The starting design is a 78-residue minibinder whose three helices sit against the strands and loops of a DUF1934 domain-containing protein from Bacillota.

Target: MKEDVSVRVCGVQRCPGAEEDVSELVCEGVFKHTADGWLLAYEEPSEAGTVKTLLRFADSRVTLTRRGAVRSEMTFAAGECHTIFYELPLGRLTMELHTDSVCASFDGACGTLELCYRLTVRDETVSENRLAVTLAPR

Starting design: MKKKEKEKEELKELIYKMIYQLWKDFRPPPGDSSDLTKKQRKRALRMLRIFFKNFMEKNPDSEKFDEMSDIMDEIEEE

The two are predicted to dock like this:
Amino acid sequence: MKEDVSVRVCGVQRCPGAEEDVSELVCEGVFKHTADGWLLAYEEPSEAGTVKTLLRFADSRVTLTRRGAVRSEMTFAAGECHTIFYELPLGRLTMELHTDSVCASFDGACGTLELCYRLTVRDETVSENRLAVTLAPR
Amino acid sequence: MKKKEKEKEELKELIYKMIYQLWKDFRPPPGDSSDLTKKQRKRALRMLRIFFKNFMEKNPDSEKFDEMSDIMDEIEEE
Repeated sequence: MKEDVSVRVCGVQRCPGAEEDVSELVCEGVFKHTADGWLLAYEEPSEAGTVKTLLRFADSRVTLTRRGAVRSEMTFAAGECHTIFYELPLGRLTMELHTDSVCASFDGACGTLELCYRLTVRDETVSENRLAVTLAPR
Repeated sequence: MKKKEKEKEELKELIYKMIYQLWKDFRPPPGDSSDLTKKQRKRALRMLRIFFKNFMEKNPDSEKFDEMSDIMDEIEEE
């Protein structure tokens, strides 16, 4: 059963030696309860075109998939390291995504998801990140 | 006229496209972001510099790396 939801996405990023950078998106999305978790789909407007985002939550594991103007997939699982292959015009950037924590709490179509993770390239920390998603029924 | 200057401008445009792409994809959500701030651009350049260090090891015959590094320094100064 799909439900229309209000989605608040807050991103916090810190690079070594720099102040935090905070960004926020408030939009509409579609939420669906599954047997072992949830699916959330929403669209992010951008200058390069719409980006469709799918968040899949299951067994304390989150997959974030983006399609459209950009194509990417990130997998988050506490204490794990996952390789990201990211395409750039001059070649492929290989990154490591280190998940520090995955915290999710949902009651029906209401809830929160918080991801804390670090991105590294060749063991150099590029950023420390927190992604917070809040859902409410429309 | 000057082939080298035309190639530099093409590389600069490419680096700007990569900066925008990296910024958008690794800082969720994209804000109301028709324009990058200097702070955001600097952070994207940091990621890109690390990328090119790795790129050099896989493409040892790339004289473009030095030129791209110079261009990234130029962009950061803007």

The binder's Met18, Leu22, Phe26 and Phe51 cover a largely hydrophobic patch around target Tyr86, Leu88 and Leu90, while salt bridges reach target Asp21, Arg122 and Glu124. All structures and changes in binding here are computed, not measured. Each step makes substitutions in the best binder so far, called the reference.

With tyrosine in place of Gln21, valine in place of Leu22, tyrosine in place of Ser34 and asparagine in place of Lys39, does binding match, exceed or fall short of the reference?

Result: It is predicted to fall far short. Gln21 hydrogen-bonds to target Tyr86 and Glu87, and Leu22 rests against target Leu88. The variant cannot be placed reliably, so its contacts are unknown.

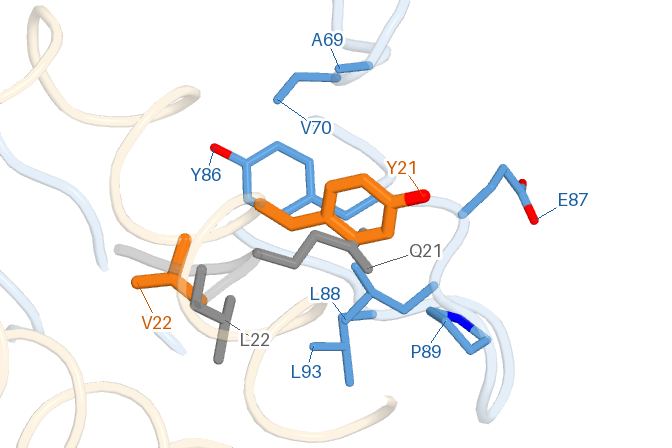
Tyr21 and Val22 near target Tyr86 and Leu88, with old side chains gray, new ones orange and target residues blue. Here and below, any dashes link polar atoms that lie close in one sampled model; the text counts only contacts that most of the models share.

Would leucine in place of Phe26, serine in place of Asp32, arginine in place of Lys42 and leucine in place of Arg43 hurt the binder's grip?

Result: No, predicted binding improves greatly, and this becomes the reference. Leu26 keeps phenylalanine's contacts with target Tyr86, Met95 and Leu119. Leu43 gives up a salt bridge but still lies against target Cys15 and Asp21, while Ser32 and Arg42 make little or no contact. No single substitution can take the credit.

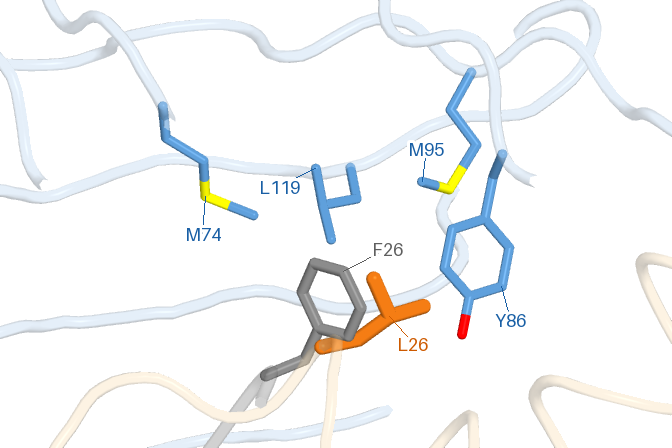
Leucine in place of Phe26, near target Tyr86, Met95 and Leu119.

Do tyrosine in place of Leu26, leucine in place of Pro28, phenylalanine in place of Pro29 and threonine in place of Lys39 make a better binder?

Result: No, a much worse one is predicted. The binder shifts, Leu28 loses proline's fit along target Gly11 to Gln13, and positions 26, 29 and 39 lose hydrogen bonds. Removing two rigid prolines may unsettle the binder's loop.

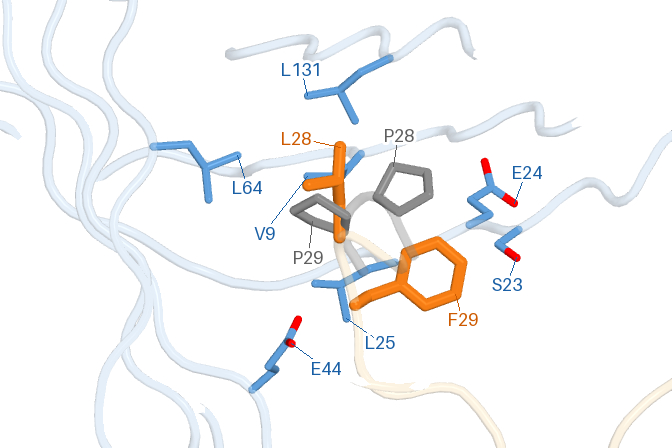
Phe29 and Leu28 near target Ser23 and Glu44.

Does a variant with arginine in place of Lys24, glutamate in place of Pro29, valine in place of Pro30 and arginine in place of Glu57 retain, exceed or fall short of the reference's binding?

Result: It falls short in the prediction. Glu29 still lies along the target's strands, but Val30 loses most of proline's packing. Arg57 also brings a positive charge near target Arg122, which probably repels it.

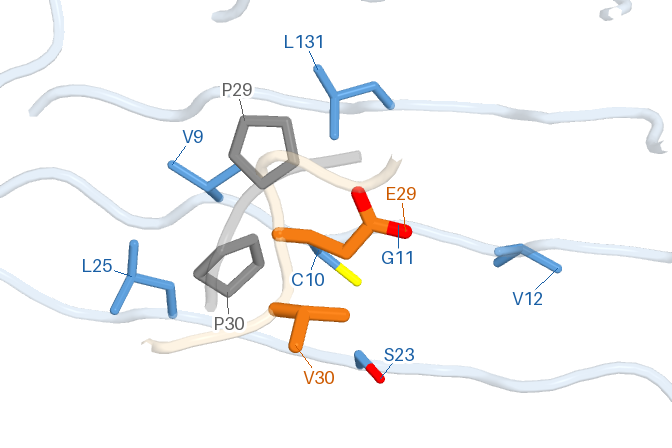
Glu29 and Val30 near target Val9, Ser23 and Leu25.

Would isoleucine in place of Pro30 loosen the binder's hold?

Result: Yes, modelled binding weakens sharply. Ile30 keeps proline's partners, but neighboring Pro29 loses its backbone hydrogen bond to target Gly11, and Pro28 loses some packing. Pro30 may therefore matter for the shape it gives the loop.

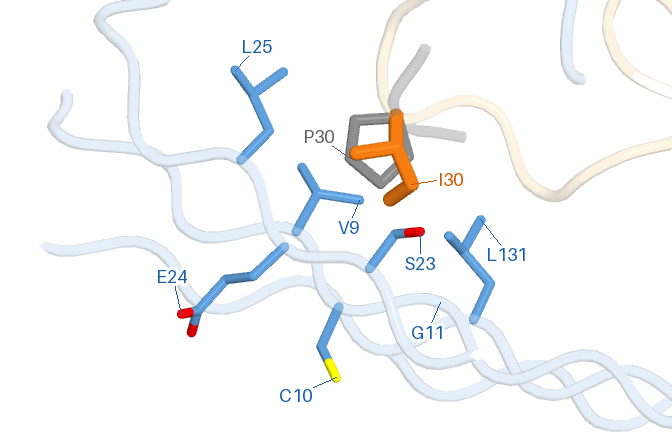
Isoleucine in place of Pro30, near target Val9, Gly11 and Leu25.

Is the binder better with tryptophan in place of Leu14, glutamine in place of Met18, serine in place of Lys39 and leucine in place of Phe52?

Result: No, it is predicted to be far worse. Trp14 reaches target Leu90, but Leu52 leaves it, and polar Gln18 loses methionine's contacts with target Leu88 and Leu90. Thinner hydrophobic cover is a plausible cause.

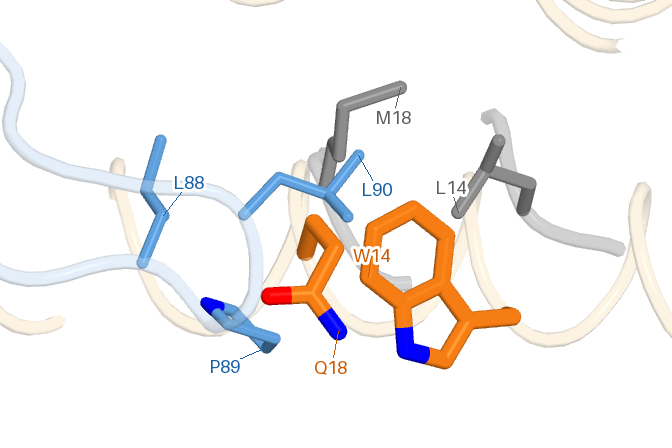
Gln18 and Trp14 near target Leu88, Pro89 and Leu90.

With glutamate in place of Met18, arginine in place of Pro28, lysine in place of Arg46 and glutamate in place of Lys58, does binding equal, beat or trail the reference?

Result: It is computed to trail badly. No dependable placement emerges, so contacts cannot explain the loss. Met18 and Pro28 both lie against the target in the reference, and burying charges there could be costly.

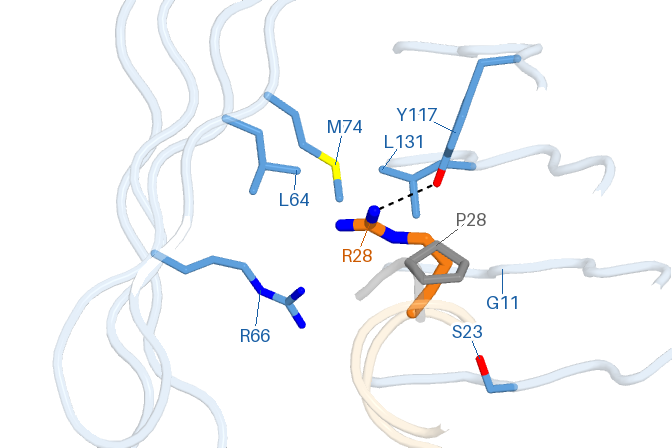
Arginine in place of Pro28, near target Gly11 and Arg66.

Would asparagine in place of Leu26, phenylalanine in place of Pro28, threonine in place of Ser34 and leucine in place of Lys39 hurt the grip?

Result: Yes, predicted binding drops steeply. The binder shifts, and Phe28 finds different partners from proline's. Asn26 hydrogen-bonds to target Tyr86 but leaves target Met95 and Leu119, which likely prefer a nonpolar neighbor.

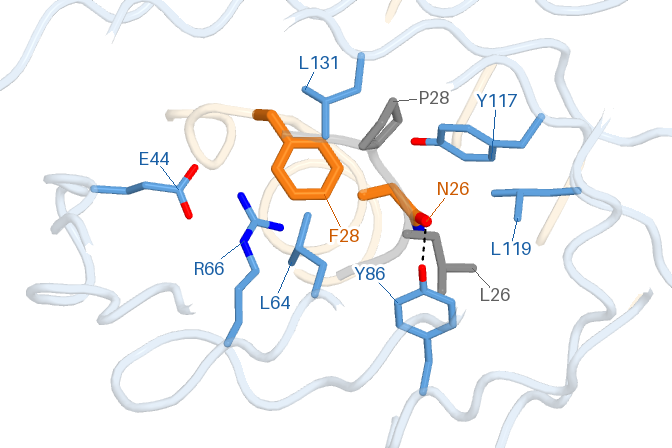
Phe28 and Asn26 near target Arg66 and Tyr86, with the old binder laid onto the new pose.

Do methionine in place of Lys24, serine in place of Arg27, lysine in place of Ile50 and alanine in place of Asn54 improve the binder?

Result: No, it is expected to bind much less well. Ser27 loses arginine's salt bridge to target Asp21 and hydrogen bond to target Ser23. Lys50 trades isoleucine's packing for a salt bridge to target Glu124, apparently too little compensation.

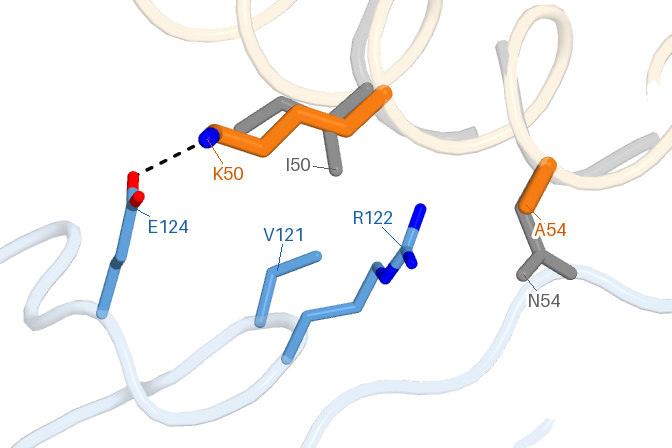
Lys50 and Ala54 near target Arg122 and Glu124, with the old binder overlaid on the new pose.

With valine in place of Asp25, alanine in place of Pro30, tyrosine in place of Lys39 and tyrosine in place of Met47, does binding hold, rise or fall?

Result: Predicted binding falls a long way. Val25 lacks aspartate's hydrogen bond to target Tyr86, and small Ala30 no longer reaches target Glu24 or Leu25. The binder shifts, and its Gln21 loses hydrogen bonds too.

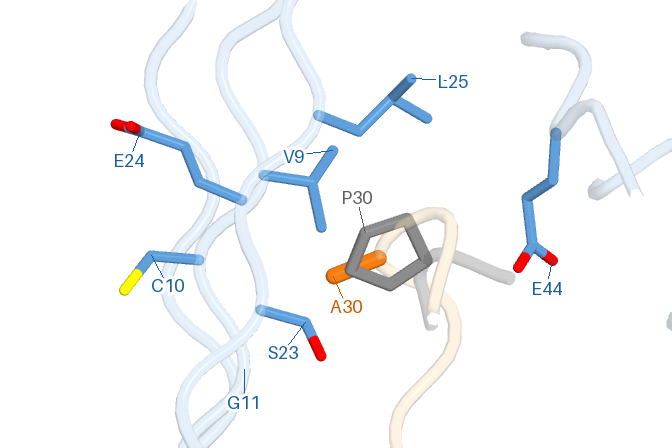
Alanine in place of Pro30, near target Val9, Cys10 and Ser23.

Would isoleucine in place of Pro29 weaken the binder's hold?

Result: No, predicted binding improves, and the substitution is carried forward. Proline's backbone hydrogen bond to target Gly11 goes, but Ile29 packs across target Val9, Cys10, Gly11, Ser23 and Glu24, while the binder's Pro30 moves onto target Arg66. This branched, nonpolar side chain seems to fit the strand surface.

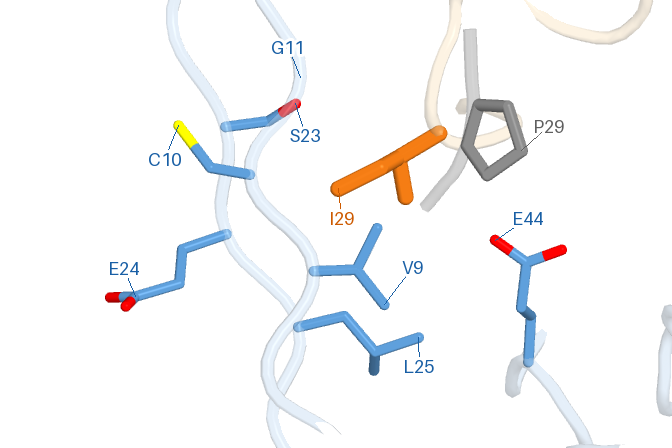
Isoleucine in place of Pro29, near target Val9, Gly11 and Ser23.

Does glutamine in place of Trp23 make this a better binder?

Result: No, a far worse one is predicted. Trp23 only grazes target Asp21, and Gln23 makes no lasting contact, so direct contacts do not explain the loss. The large ring may support the binder's own structure.

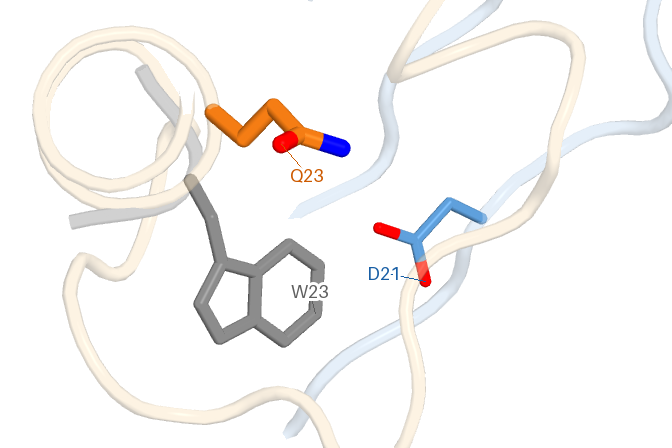
Glutamine in place of Trp23, near target Asp21.

With glutamine in place of Lys24, isoleucine in place of Ser34, tyrosine in place of Arg46 and alanine in place of Met47, does binding match, exceed or fall short of the reference?

Result: It is modelled to fall well short. Ala47 loses methionine's reach to target Gln13, Cys15 and Val126, possibly leaving a gap. Gln24 gives up lysine's hydrogen bond to the backbone of target Ala69.

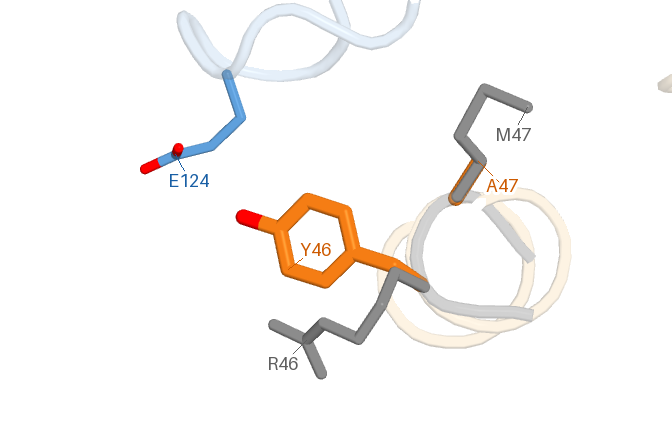
Tyr46 and Ala47 with target Glu124, the old binder laid onto the new pose.

Would asparagine in place of Asp25, phenylalanine in place of Pro30, glutamine in place of Ser34 and histidine in place of Phe51 hurt the grip?

Result: Yes, computed binding is far weaker. The binder shifts, and His51 loses phenylalanine's contacts with target Tyr86, Leu88, Met95, Val121 and Val126. A smaller, more polar ring probably suits this hydrophobic pocket poorly, though Pro30 is gone as well.

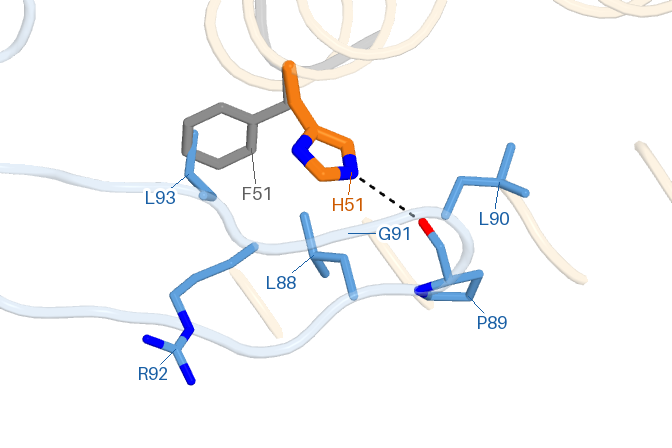
Histidine in place of Phe51, near target Leu88 and Leu93, with the old binder overlaid on the new pose.

Is the binder better with methionine in place of Lys24, arginine in place of Lys39, tyrosine in place of Leu48 and isoleucine in place of Phe55?

Result: No, it is predicted to be worse. Tyr48 and Ile55 add packing against target Leu88 and Leu93, respectively. However, the lysines' hydrogen bonds to the target backbone at Ala69 and Glu20 disappear, which may outweigh the gain.

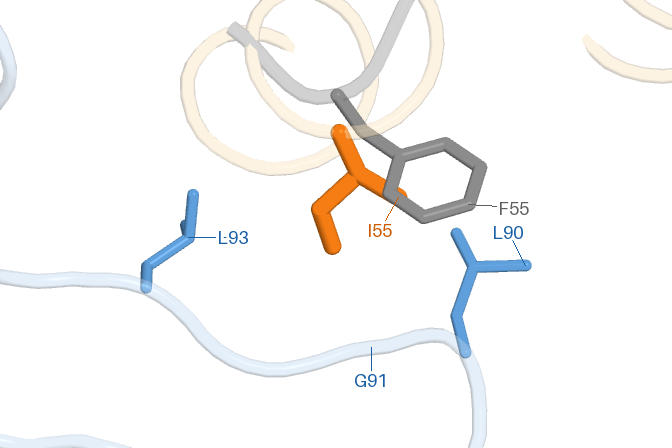
Isoleucine in place of Phe55, near target Leu90, Gly91 and Leu93.

With valine in place of Met18, phenylalanine in place of Leu26, valine in place of Pro30 and leucine in place of Met47, does binding equal, beat or trail the reference?

Result: It is expected to trail by a wide margin. Phe26 and Val30 keep their predecessors' partners, but Val18 no longer reaches target Leu88 or Leu90, and Leu47 leaves target Gln13 and Cys15. Methionine's length may matter at both sites.

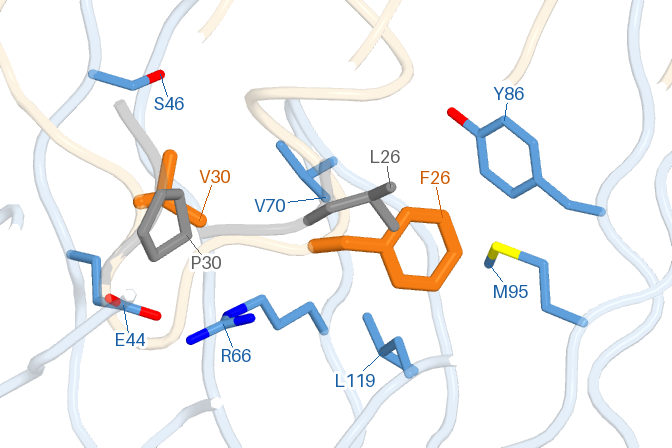
Phe26 and Val30 near target Arg66, Tyr86 and Met95.

Would glutamine in place of Arg46 loosen the binder's hold?

Result: No, predicted binding holds about steady, and the reference stays unchanged. Gln46 keeps the contact with target Cys15 and adds a hydrogen bond to the backbone of target Pro16. The positive charge appears dispensable.

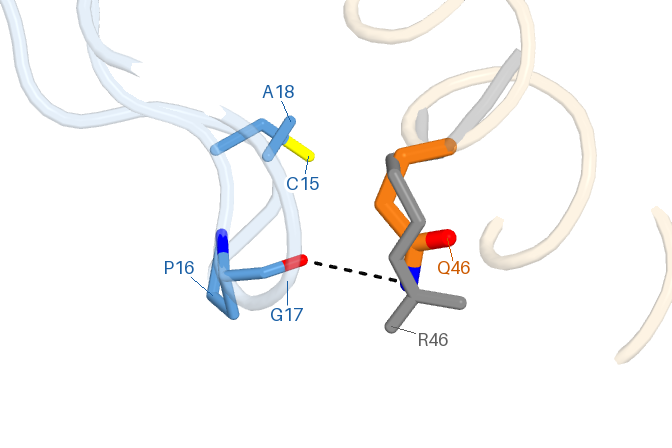
Glutamine in place of Arg46, near target Cys15 and Pro16.

Do valine in place of Ile15, valine in place of Ile50, alanine in place of Asn54 and leucine in place of Phe65 make a better binder?

Result: Yes, a better one is predicted, and it becomes the reference. Val50 keeps target Glu124 and Val126 and adds Thr125, Ala54 trades target Val121 for Arg122, and Leu65 newly meets target Leu90. Val15 stays outside the interface. Smaller side chains may let the helices settle more snugly, but their separate effects are unknown.

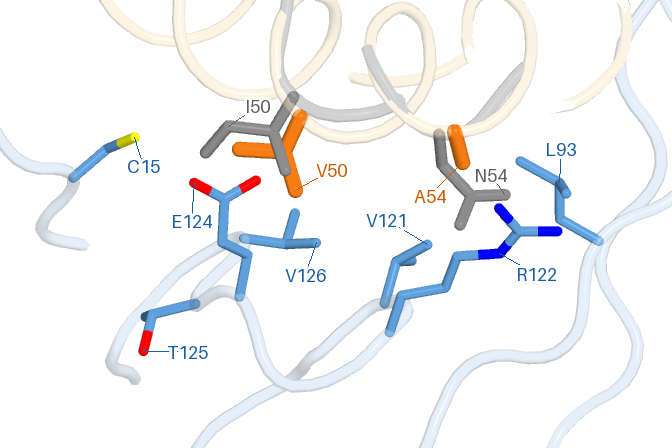
Val50 and Ala54 near target Leu93, Arg122 and Val126.

With glutamine in place of Lys24, leucine in place of Ile29, serine in place of Arg42 and tyrosine in place of Phe51, does binding hold, rise or fall?

Result: Modelled binding falls sharply. Gln24 leaves target Ala69 and Val70, and Leu29 loses target Cys10 and Gly11. Tyr51 gains hydrogen bonds to the target backbone but loses target Met95, Val121 and Val126, perhaps because its hydroxyl draws the ring toward polar partners.

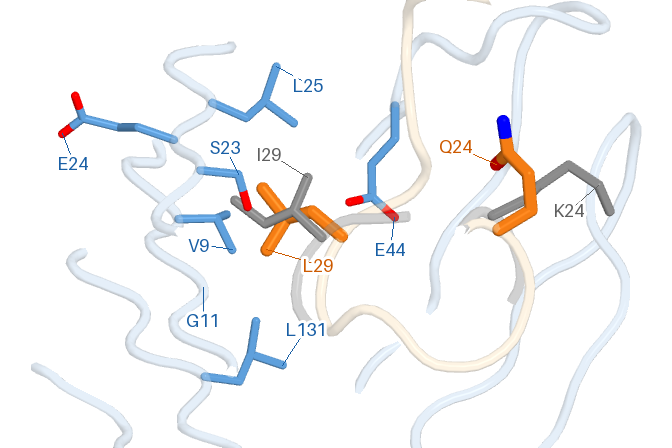
Leu29 and Gln24 with target Val9, Gly11 and Ser23.

The best design overall carries Val15, Leu26, Ile29, Ser32, Arg42, Leu43, Val50, Ala54 and Leu65. It is predicted to bind far better than the start, with a confidently modelled interface.

Final design: MKKKEKEKEELKELVYKMIYQLWKDLRPIPGSSSDLTKKQRRLALRMLRVFFKAFMEKNPDSEKLDEMSDIMDEIEEE

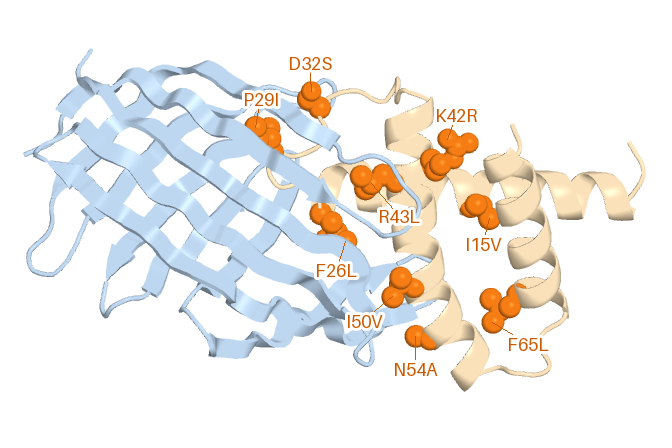
The final complex, with the target pale blue, the binder pale orange and side chains that differ from the start as orange spheres.

The predictions favor a binder that covers the target's hydrophobic patch with well-fitted nonpolar side chains: Phe51 and Leu26 near target Met95, long Met18 across target Leu88 to Leu90, and Met47 between target Cys15 and Val126. Around these, the binder's Gln21 and Asp25 hydrogen-bond to target Tyr86, Lys24 reaches the target backbone, and Arg27 pairs with target Asp21. Compact residues are accommodated at binder positions 50 and 54. These preferences are inferred from grouped substitutions.

Single substitutions give firmer guidance, favoring isoleucine at binder position 29, proline at 30 and tryptophan at 23, while 46 accepts arginine or glutamine. The predictions argue against polar replacements on the hydrophobic patch, shortening Met18 or Met47, and placing positive charge beside target Arg122. They also caution against replacing a residue simply because it hardly meets the target.